# Nanobody mutations against a BrnT family toxin

A tryptophan on one of the target's strands is the landmark of this site, and all three CDR loops of the starting nanobody (VHH) touched it. The target is a BrnT family toxin from Betaproteobacteria, possibly a single domain of it.

Target sequence: MSSLFDFGWDEHKARTNLSKHGVSFQLATSVFRDSLSMTIFDDKHSEHETRWVTLGRAENGQLLVVVHTTEEISATELHIRIISARRADRDEARNYEEVPR

Starting nanobody: QVQLQESGGGLVQAGGSLRLSCAASEHNSSIQTLGWFRQAPGKEREFVAAIIRRDGRTYYADSVKGRFTISRDNAKRTQYLQMSSLKPEDTAVYYCAAKYNINLLDLPEAYVYWGQGTQVTVSS

This is the structural model for those sequences.
Amino acid sequence: MSSLFDFGWDEHKARTNLSKHGVSFQLATSVFRDSLSMTIFDDKHSEHETRWVTLGRAENGQLLVVVHTTEEISATELHIRIISARRADRDEARNYEEVPR
Amino acid sequence: QVQLQESGGGLVQAGGSLRLSCAASEHNSSIQTLGWFRQAPGKEREFVAAIIRRDGRTYYADSVKGRFTISRDNAKRTQYLQMSSLKPEDTAVYYCAAKYNINLLDLPEAYVYWGQGTQVTVSS
């Protein structure tokens, strides 16, 4: 892994997200080291900024769904703002596990 | 399963141009990044270029910036690498690749699907 990540978030949202979903934004950052993670464009919430949804495995083994922006990208550097994070549901977990290899 | 197939490789003189194509066998809406890598004999597979399928942003290795252009046609399930001002050091097998996320663009192990490769040889 050679990529550099610069993570940011609103601390109030991080606290609310932890209370609501039991997932810290710090844990959510580890999803971006999962080379098998899946990222899609968030059509519902991208009217005023580009939002992405990444489904990936965190360092503690949990499969998470992370809503985020990406403000600056190079081949080796990514600036990420985390908006929310939660555990994947059963269908999302199946989608992740069914990735062809 | 998505299968990728390159075409357009061949022999070209230094200073020349060549256009590589990479066709996918089926649609896969989970694929978010399309890329090109190359491998010269005795060397590791090296990142060349990537394009984010949804928004068209492009990224290039320093060695090819200003000479190569990656593009895609989502309707045709095809990506392209336009190579100009070719040099003998561009000689390699070129591979197209695809993956599910928008990070780790230069890491071959992050790519899920690979083509079989097409030879590009640049003579002096």
């Amino acid at each position: 892994m050679s990529s550099l990540f610069d993570f940011g978030w609103d601390e109030h949202k991080a606290r609310t997200n932890l209370s609501k979903h039991g997932v810290s934004f710090q844990l959510a950052t580890s999803v971006f080291r999962d080379s098998l993670s899946m990222t899609i464009f968030d059509d519902k919430h991208s009217e005023h900024e580009t939002r992405w949804v990444t489904l990936g495995r965190a360092e503690n083994g949990q499969l998470l769904v992370v809503v985020h922006t990406t403000e600056e990208i190079s081949a080796t550097e990514l600036h990420i703002r985390i908006i929310s994070a939660r555990r994947a549901d059963r269908d999302e977990a199946r989608n992740y596990e069914e990735v062809p290899r | 399963q998505v299968q990728l197939q390159e075409s357009g490789g061949g022999l070209v003189q230094a200073g020349g141009s060549l256009r590589l194509s990479c066709a996918a066998s089926e649609h896969n809406s989970s694929i978010q990044t399309l890329g090109w890598f190359r491998q010269a004999p005795g060397k590791e597979r090296e990142f060349v270029a990537a394009i984010i399928r949804r928004d068209g942003r492009t990224y290039y290795a320093d060695s090819v910036k200003g000479r190569f252009t990656i593009s895609r046609d989502n309707a045709k399930r095809t990506q392209y690498l336009q190579m100009s001002s070719l040099k003998p050091e561009d000689t390699a097998v070129y591979y197209c690749a695809a993956k599910y996320n928008i990070n780790l663009l230069d890491l071959p192990e992050a790519y899920v699907y690979w083509g079989q490769g097409t030879q590009v040889t640049v003579s002096s």

All structures and binding changes here were computed, and none was measured in the lab. Numbering runs sequentially along each chain, not by an antibody scheme. Every mutation was made in the binder, and each trial was built on and compared with the reference, the best design up to that point.

## N to T at position 28, Y to F at position 100, L to E at position 107

In CDR3, binder Y100 lay against target M38 and V99 and made a backbone hydrogen bond with T39. Binder L107 grazed the target's N-terminus, while N28 in CDR1 had no steady partner. Predicted affinity was essentially unchanged, and the reference stayed. F100 kept the tyrosine's contacts, suggesting that the hydroxyl was dispensable, and E107 hydrogen-bonded to target S2 and S3 without evident net benefit.

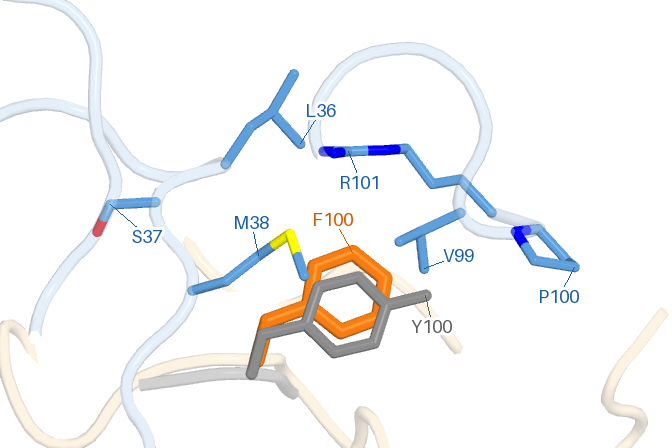
Y to F at position 100 near target M38 and V99, with the old side chain gray, the new one orange and target residues blue. The close-ups each come from a single predicted structure, whose polar contacts are dashed; some don't hold up in repeat predictions, and the text doesn't count them.

## Y to R at position 113

Binder Y113, late in CDR3, only brushed target P100. The mutation was expected to hurt and was dropped. No reliable pose emerged, and so light a contact does not explain the loss.

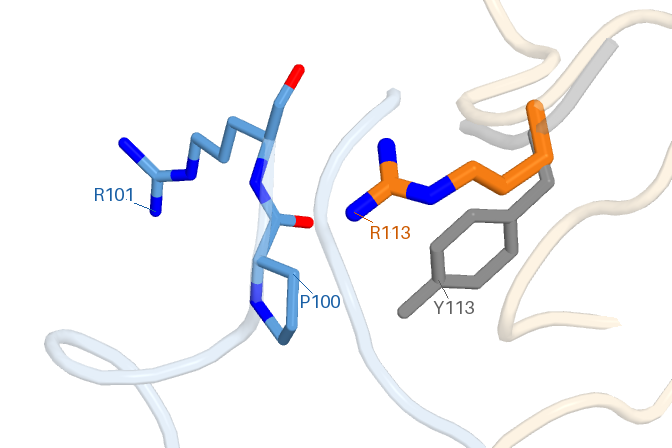
Y to R at position 113, with target P100 and R101.

## I to A at position 102, Y to F at position 113

Binder I102 in CDR3 rested on target T39, W52 and T70, while Y113 skimmed P100. Predicted affinity fell sharply, and the pair was discarded. The complex could not be modelled confidently. Lost hydrophobic bulk at 102 is a plausible cause, though it was not tested alone.

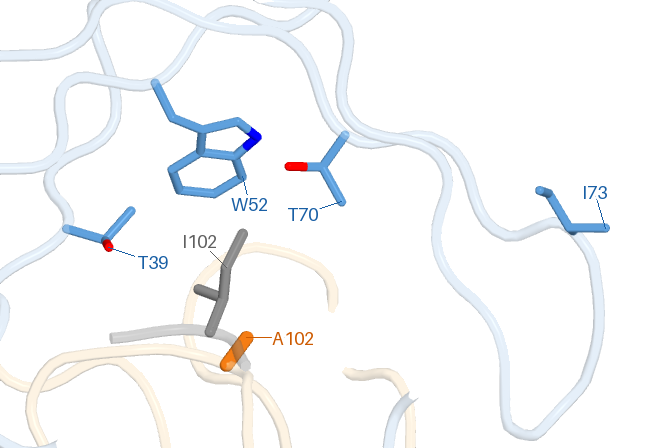
I to A at position 102, with target T39, W52 and T70.

## R to A at position 54

Binder R54 in CDR2 lay across target F41 and W52 and formed a salt bridge with D43. Alanine was expected to enhance affinity, and this design became the reference. A54 still touched both rings, and binder L104 gained target R33, although binder Q32 slipped off W52. A small nonpolar group may suit this aromatic surface well enough to outweigh the lost salt bridge.

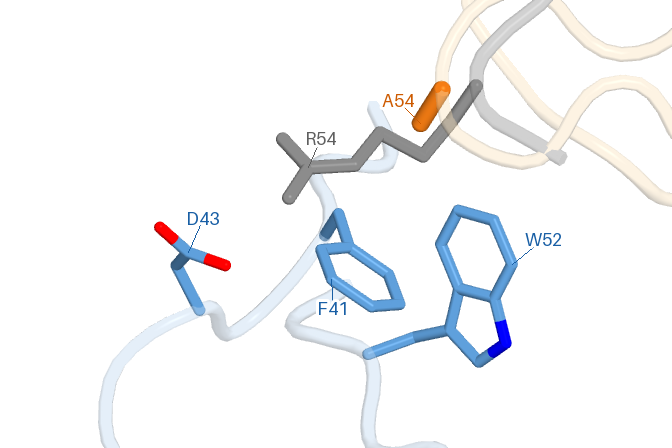
R to A at position 54, with target F41, D43 and W52.

## N to G at position 101, D to K at position 106

Both CDR3 residues made hydrogen bonds, binder N101 with target S35 and S37, and D106 with target S2 and S3. The pair was expected to hurt badly and was rejected. No dependable pose was found. Removing one polar side chain and reversing the other's charge probably disrupted those bonds.

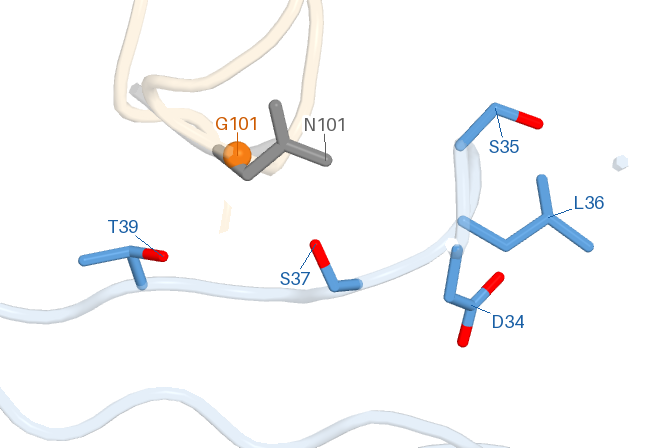
N to G at position 101, with target D34, S35 and S37.

## V to L at position 112

Binder V112 in CDR3 hardly reached target L36 and R101. Leucine left predicted affinity about level and was not kept. It settled against target L36, but binder L104 lost target R33, perhaps offsetting the gain.

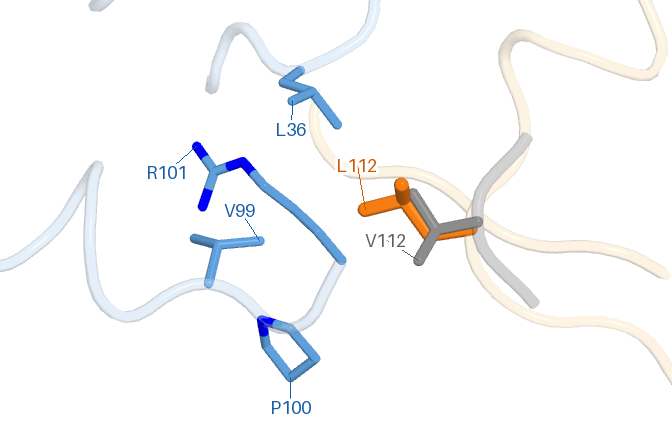
V to L at position 112, with target L36 and R101.

## N to F at position 103

Binder N103 in CDR3 touched target F5 and F32 and hydrogen-bonded to the F32 backbone. Predicted affinity was higher with phenylalanine, which was carried forward. The ring gave up that bond but also reached target T54, H68, L78 and I80. It probably filled a largely hydrophobic pocket between helix and strands that asparagine had only partly occupied.

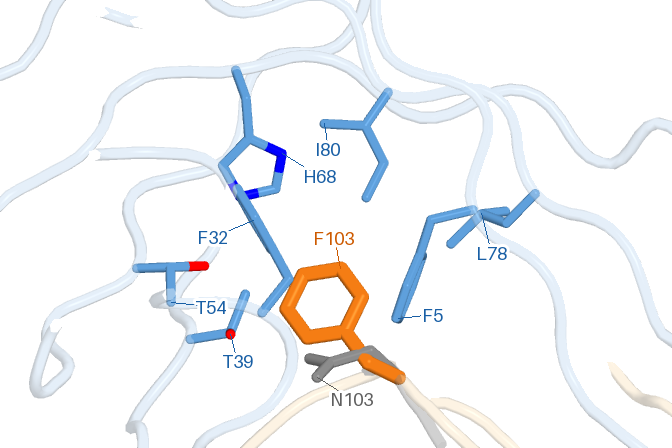
N to F at position 103, with target F5, F32, H68, L78 and I80.

## Y to Q at position 100, L to Y at position 105

Binder Y100 contacted target M38, T39, V99 and P100, whereas L105 in CDR3 just grazed target S3. Together the mutations were expected to reduce affinity greatly, so the reference stood. Q100 retained most contacts and added hydrogen bonds to the target backbone from S35 to S37, while Y105 brushed A75. The contacts leave the drop unexplained, though losing the ring at 100 may have mattered.

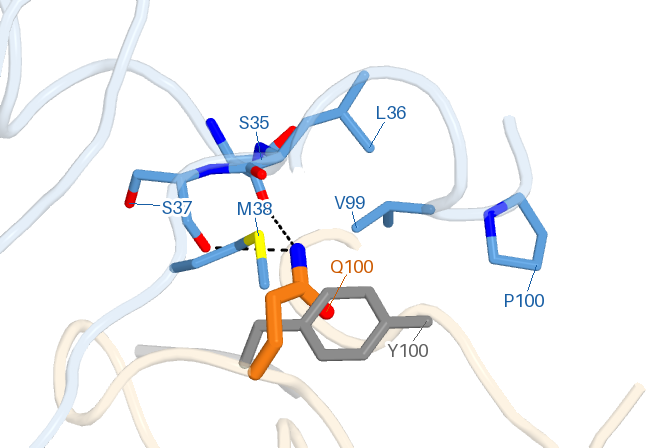
Y to Q at position 100, with target S35 to M38 and V99.

## Y to H at position 100, V to L at position 112

Binder Y100 sat on target M38 and V99, with V112 loosely near target L36. This combination was expected to help and became the reference. H100 preserved that packing and the backbone bond to target T39, and L112 met L36. Leucine alone had been neutral in an earlier reference, hinting that the smaller ring contributed, but histidine was never tried alone.

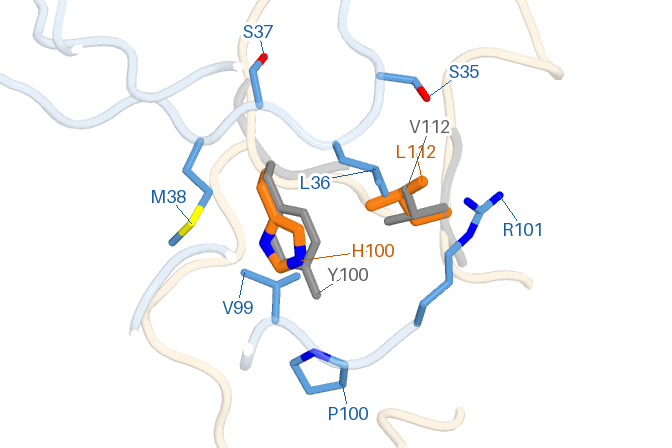
Y to H at position 100 and V to L at position 112, with target L36, M38 and V99.

## F to N at position 103

Binder F103 nestled among target F5, F32, H68, L78 and I80. Restoring asparagine lowered predicted affinity, so phenylalanine stayed. The bond to the target F32 backbone returned, but H68, L78 and I80 lost contact, supporting the inference that filling the pocket was worth more.

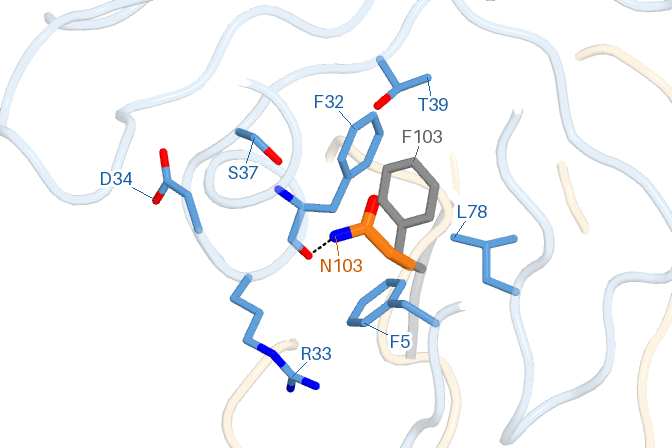
F to N at position 103, with target F5, F32 and L78.

## I to L at position 52, I to L at position 102

Binder I52 in CDR2 and I102 both leaned on target W52, and I102 also on T39. Predicted affinity was far lower, and neither leucine was retained. Binder L52 had no steady contact and D55 also lost the tryptophan, while L102 kept its partners and added target T70. Side-chain branching may matter around this ring, but the two effects cannot be separated.

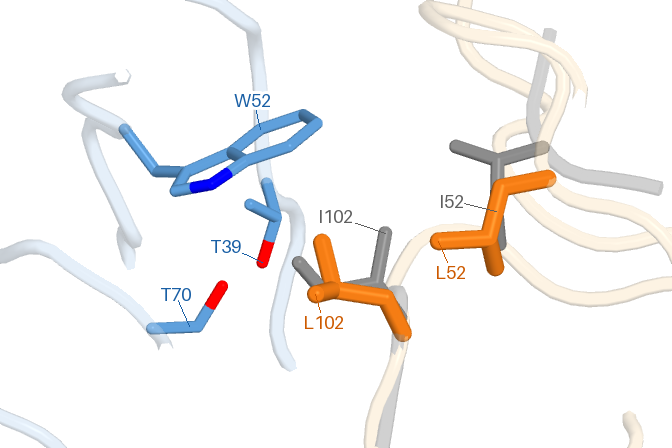
I to L at positions 102 and 52, with target T39, W52 and T70.

## I to A at position 102, F to W at position 103, L to P at position 104

Binder I102 covered target T39 and W52, F103 occupied the pocket, and L104 touched target S3 and F5. The set was expected to hurt severely and was abandoned. A102 lost target W52, W103 traded F32, H68 and I80 for W52 and T70, and P104 kept only F5. Any of these could have spoiled the CDR3 fit.

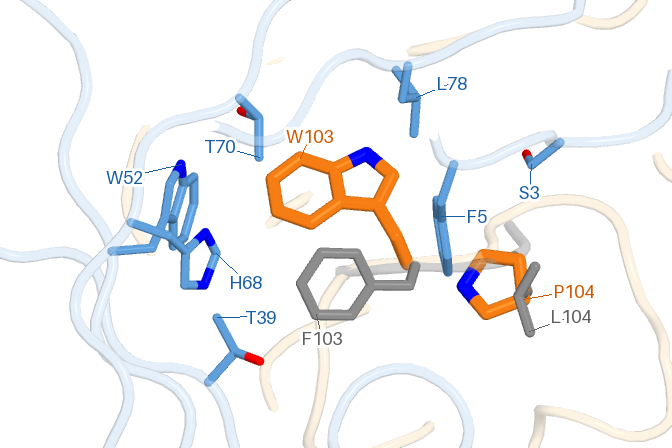
F to W at position 103 and L to P at position 104, with target F5, W52, T70 and L78.

## D to T at position 55, L to E at position 107, A to N at position 110

Binder D55 in CDR2 lay against target W52, while L107 and A110 in CDR3 skimmed target S3 and S35, respectively. Predicted affinity rose, and all three mutations entered the reference. T55 touched both target F41 and W52, N110 rested on S35, and E107 had no steady partner. An uncharged residue may suit those rings better than aspartate, though no mutation was isolated.

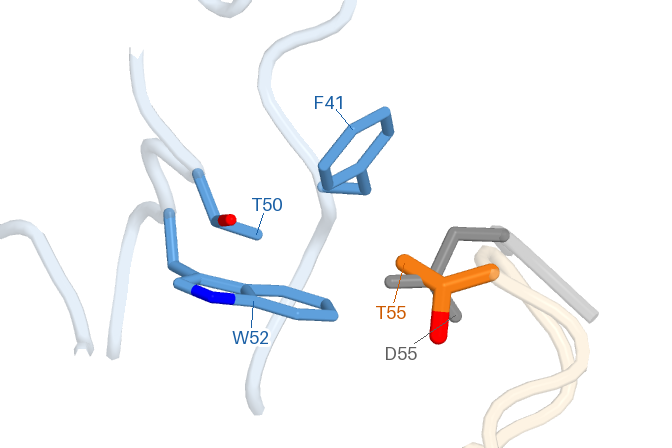
D to T at position 55, with target F41 and W52.

## Y to I at position 113

Binder Y113 now lay on target P100 and hydrogen-bonded to its backbone. Isoleucine made little difference to predicted affinity and was not adopted. It had no steady contact, so the tyrosine's interactions apparently added little.

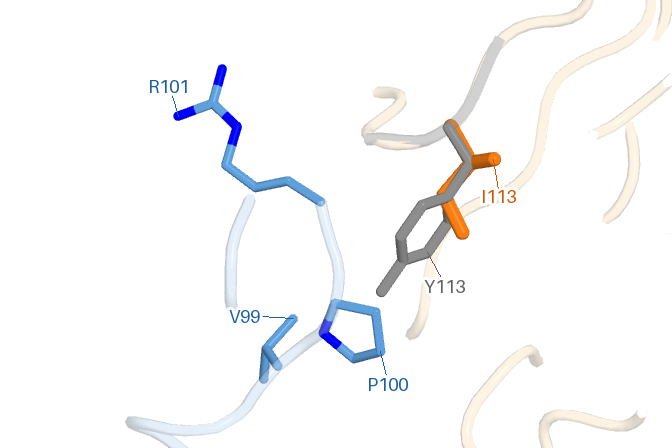
Y to I at position 113, with target P100.

## Y to N at position 59

Binder Y59 in CDR2 touched target M1 and E72, hydrogen-bonding to the latter. The mutation was expected neither to help nor to hurt, and tyrosine remained. N59 kept the bond to target E72, suggesting that the ring was optional.

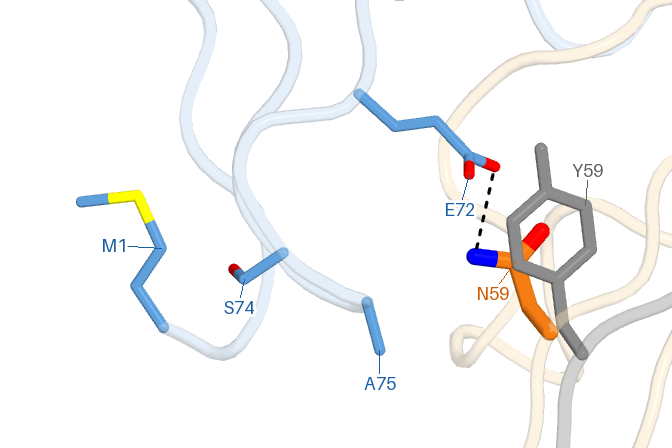
Y to N at position 59, with target M1 and E72.

## N to H at position 110

Binder N110 rested on target S35. Predicted affinity held roughly steady, leaving the reference in place. H110 additionally reached target R33, but this loop contact seemed to bring no net advantage.

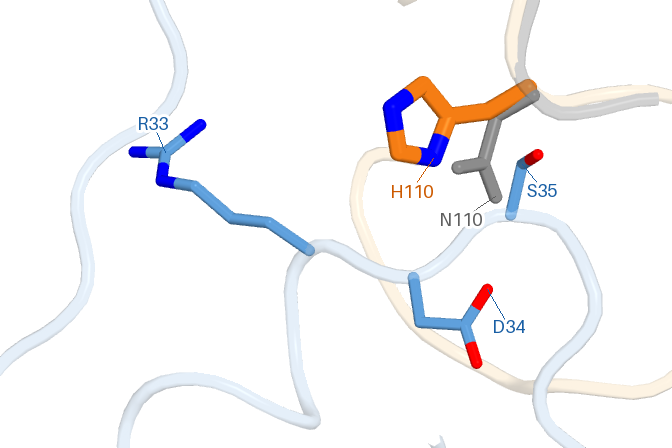
N to H at position 110, with target R33 and S35.

## S to D at position 30, Q to N at position 32, F to H at position 103

In CDR1, binder S30 grazed target M38, and Q32 touched target W52 and bonded to the T39 backbone. Binder F103 filled the pocket. The mutations were expected to reduce affinity steeply and were rejected. D30 leaned on target M38, and N32 kept its bond but lost W52. H103, like asparagine, bonded to the target F32 backbone and missed H68, L78 and I80, which probably explains part of the decline.

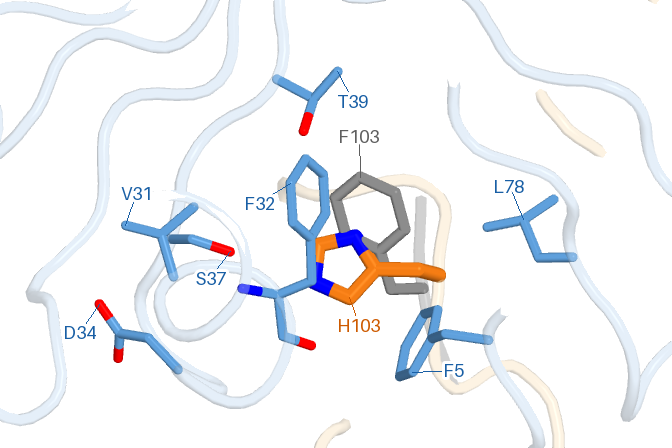
F to H at position 103, with target F5, F32 and L78.

## R to K at position 57

Binder R57 in CDR2 formed a salt bridge with target E72. Lysine gave much the same predicted affinity, so arginine stayed. The bridge survived, suggesting that either positive side chain could serve.

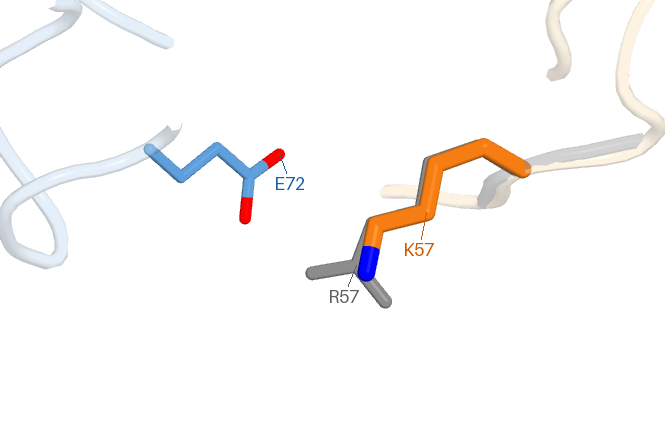
R to K at position 57, with target E72.

## A to M at position 54, I to Y at position 102

Binder A54 touched target F41 and W52, and I102 touched target T39 and W52. Predicted affinity dropped a long way, and the pair was set aside. M54 kept both partners and Y102 added hydrogen bonds to target W52 and T70, but binder T55 lost F41. Two larger residues may have crowded the tryptophan's surroundings.

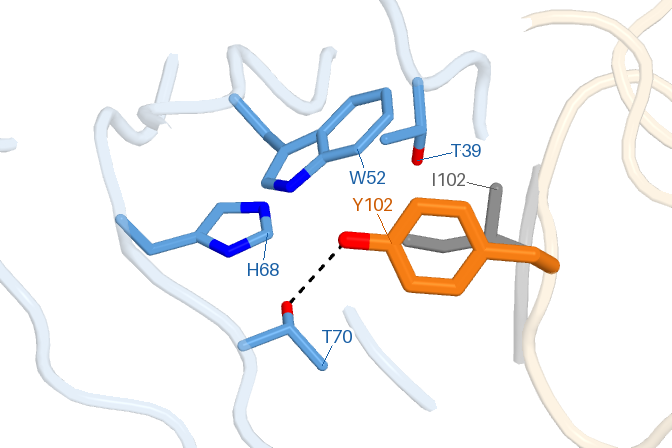
I to Y at position 102, with target T39, W52 and T70.

## The final design

The best design came from the trial that introduced binder T55, E107 and N110, and it also carried A54, H100, F103 and L112. Its interface was modelled with confidence, and its predicted affinity was far higher than the starting nanobody's.

Final sequence: QVQLQESGGGLVQAGGSLRLSCAASEHNSSIQTLGWFRQAPGKEREFVAAIIRATGRTYYADSVKGRFTISRDNAKRTQYLQMSSLKPEDTAVYYCAAKHNIFLLDEPENYLYWGQGTQVTVSS

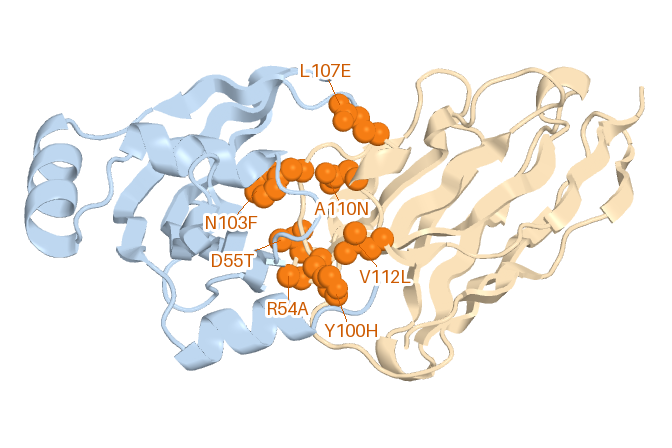
The final complex, with the target pale blue, the binder pale orange and side chains that differ from the start as orange spheres.

## What the target wants from a binder

The predictions favor phenylalanine at binder position 103, in the pocket lined by target F5, F32, H68, L78 and I80. Around target F41 and W52, they favor alanine over arginine at binder 54 and, less certainly, threonine at 55. Isoleucine appears worth keeping at binder 102, since every replacement fared much worse, although always alongside other mutations.

The favored design also placed a ring at binder 100 against target M38 and V99, with a backbone bond to T39. Binder N101 and D106 supplied hydrogen bonds to the target's S37 loop and N-terminus, and a positive residue at binder 57 paired with target E72. Binder positions 59, 110 and 112 tolerated the substitutions tried, while 113 accepted isoleucine but not arginine.

The predictions argue against polar residues in the pocket, added bulk beside target W52, and giving up binder N101 and D106 together. Extra hydrogen bonds were no guarantee of higher predicted affinity, and the clearest gains came from matching nonpolar side chains to nonpolar surfaces.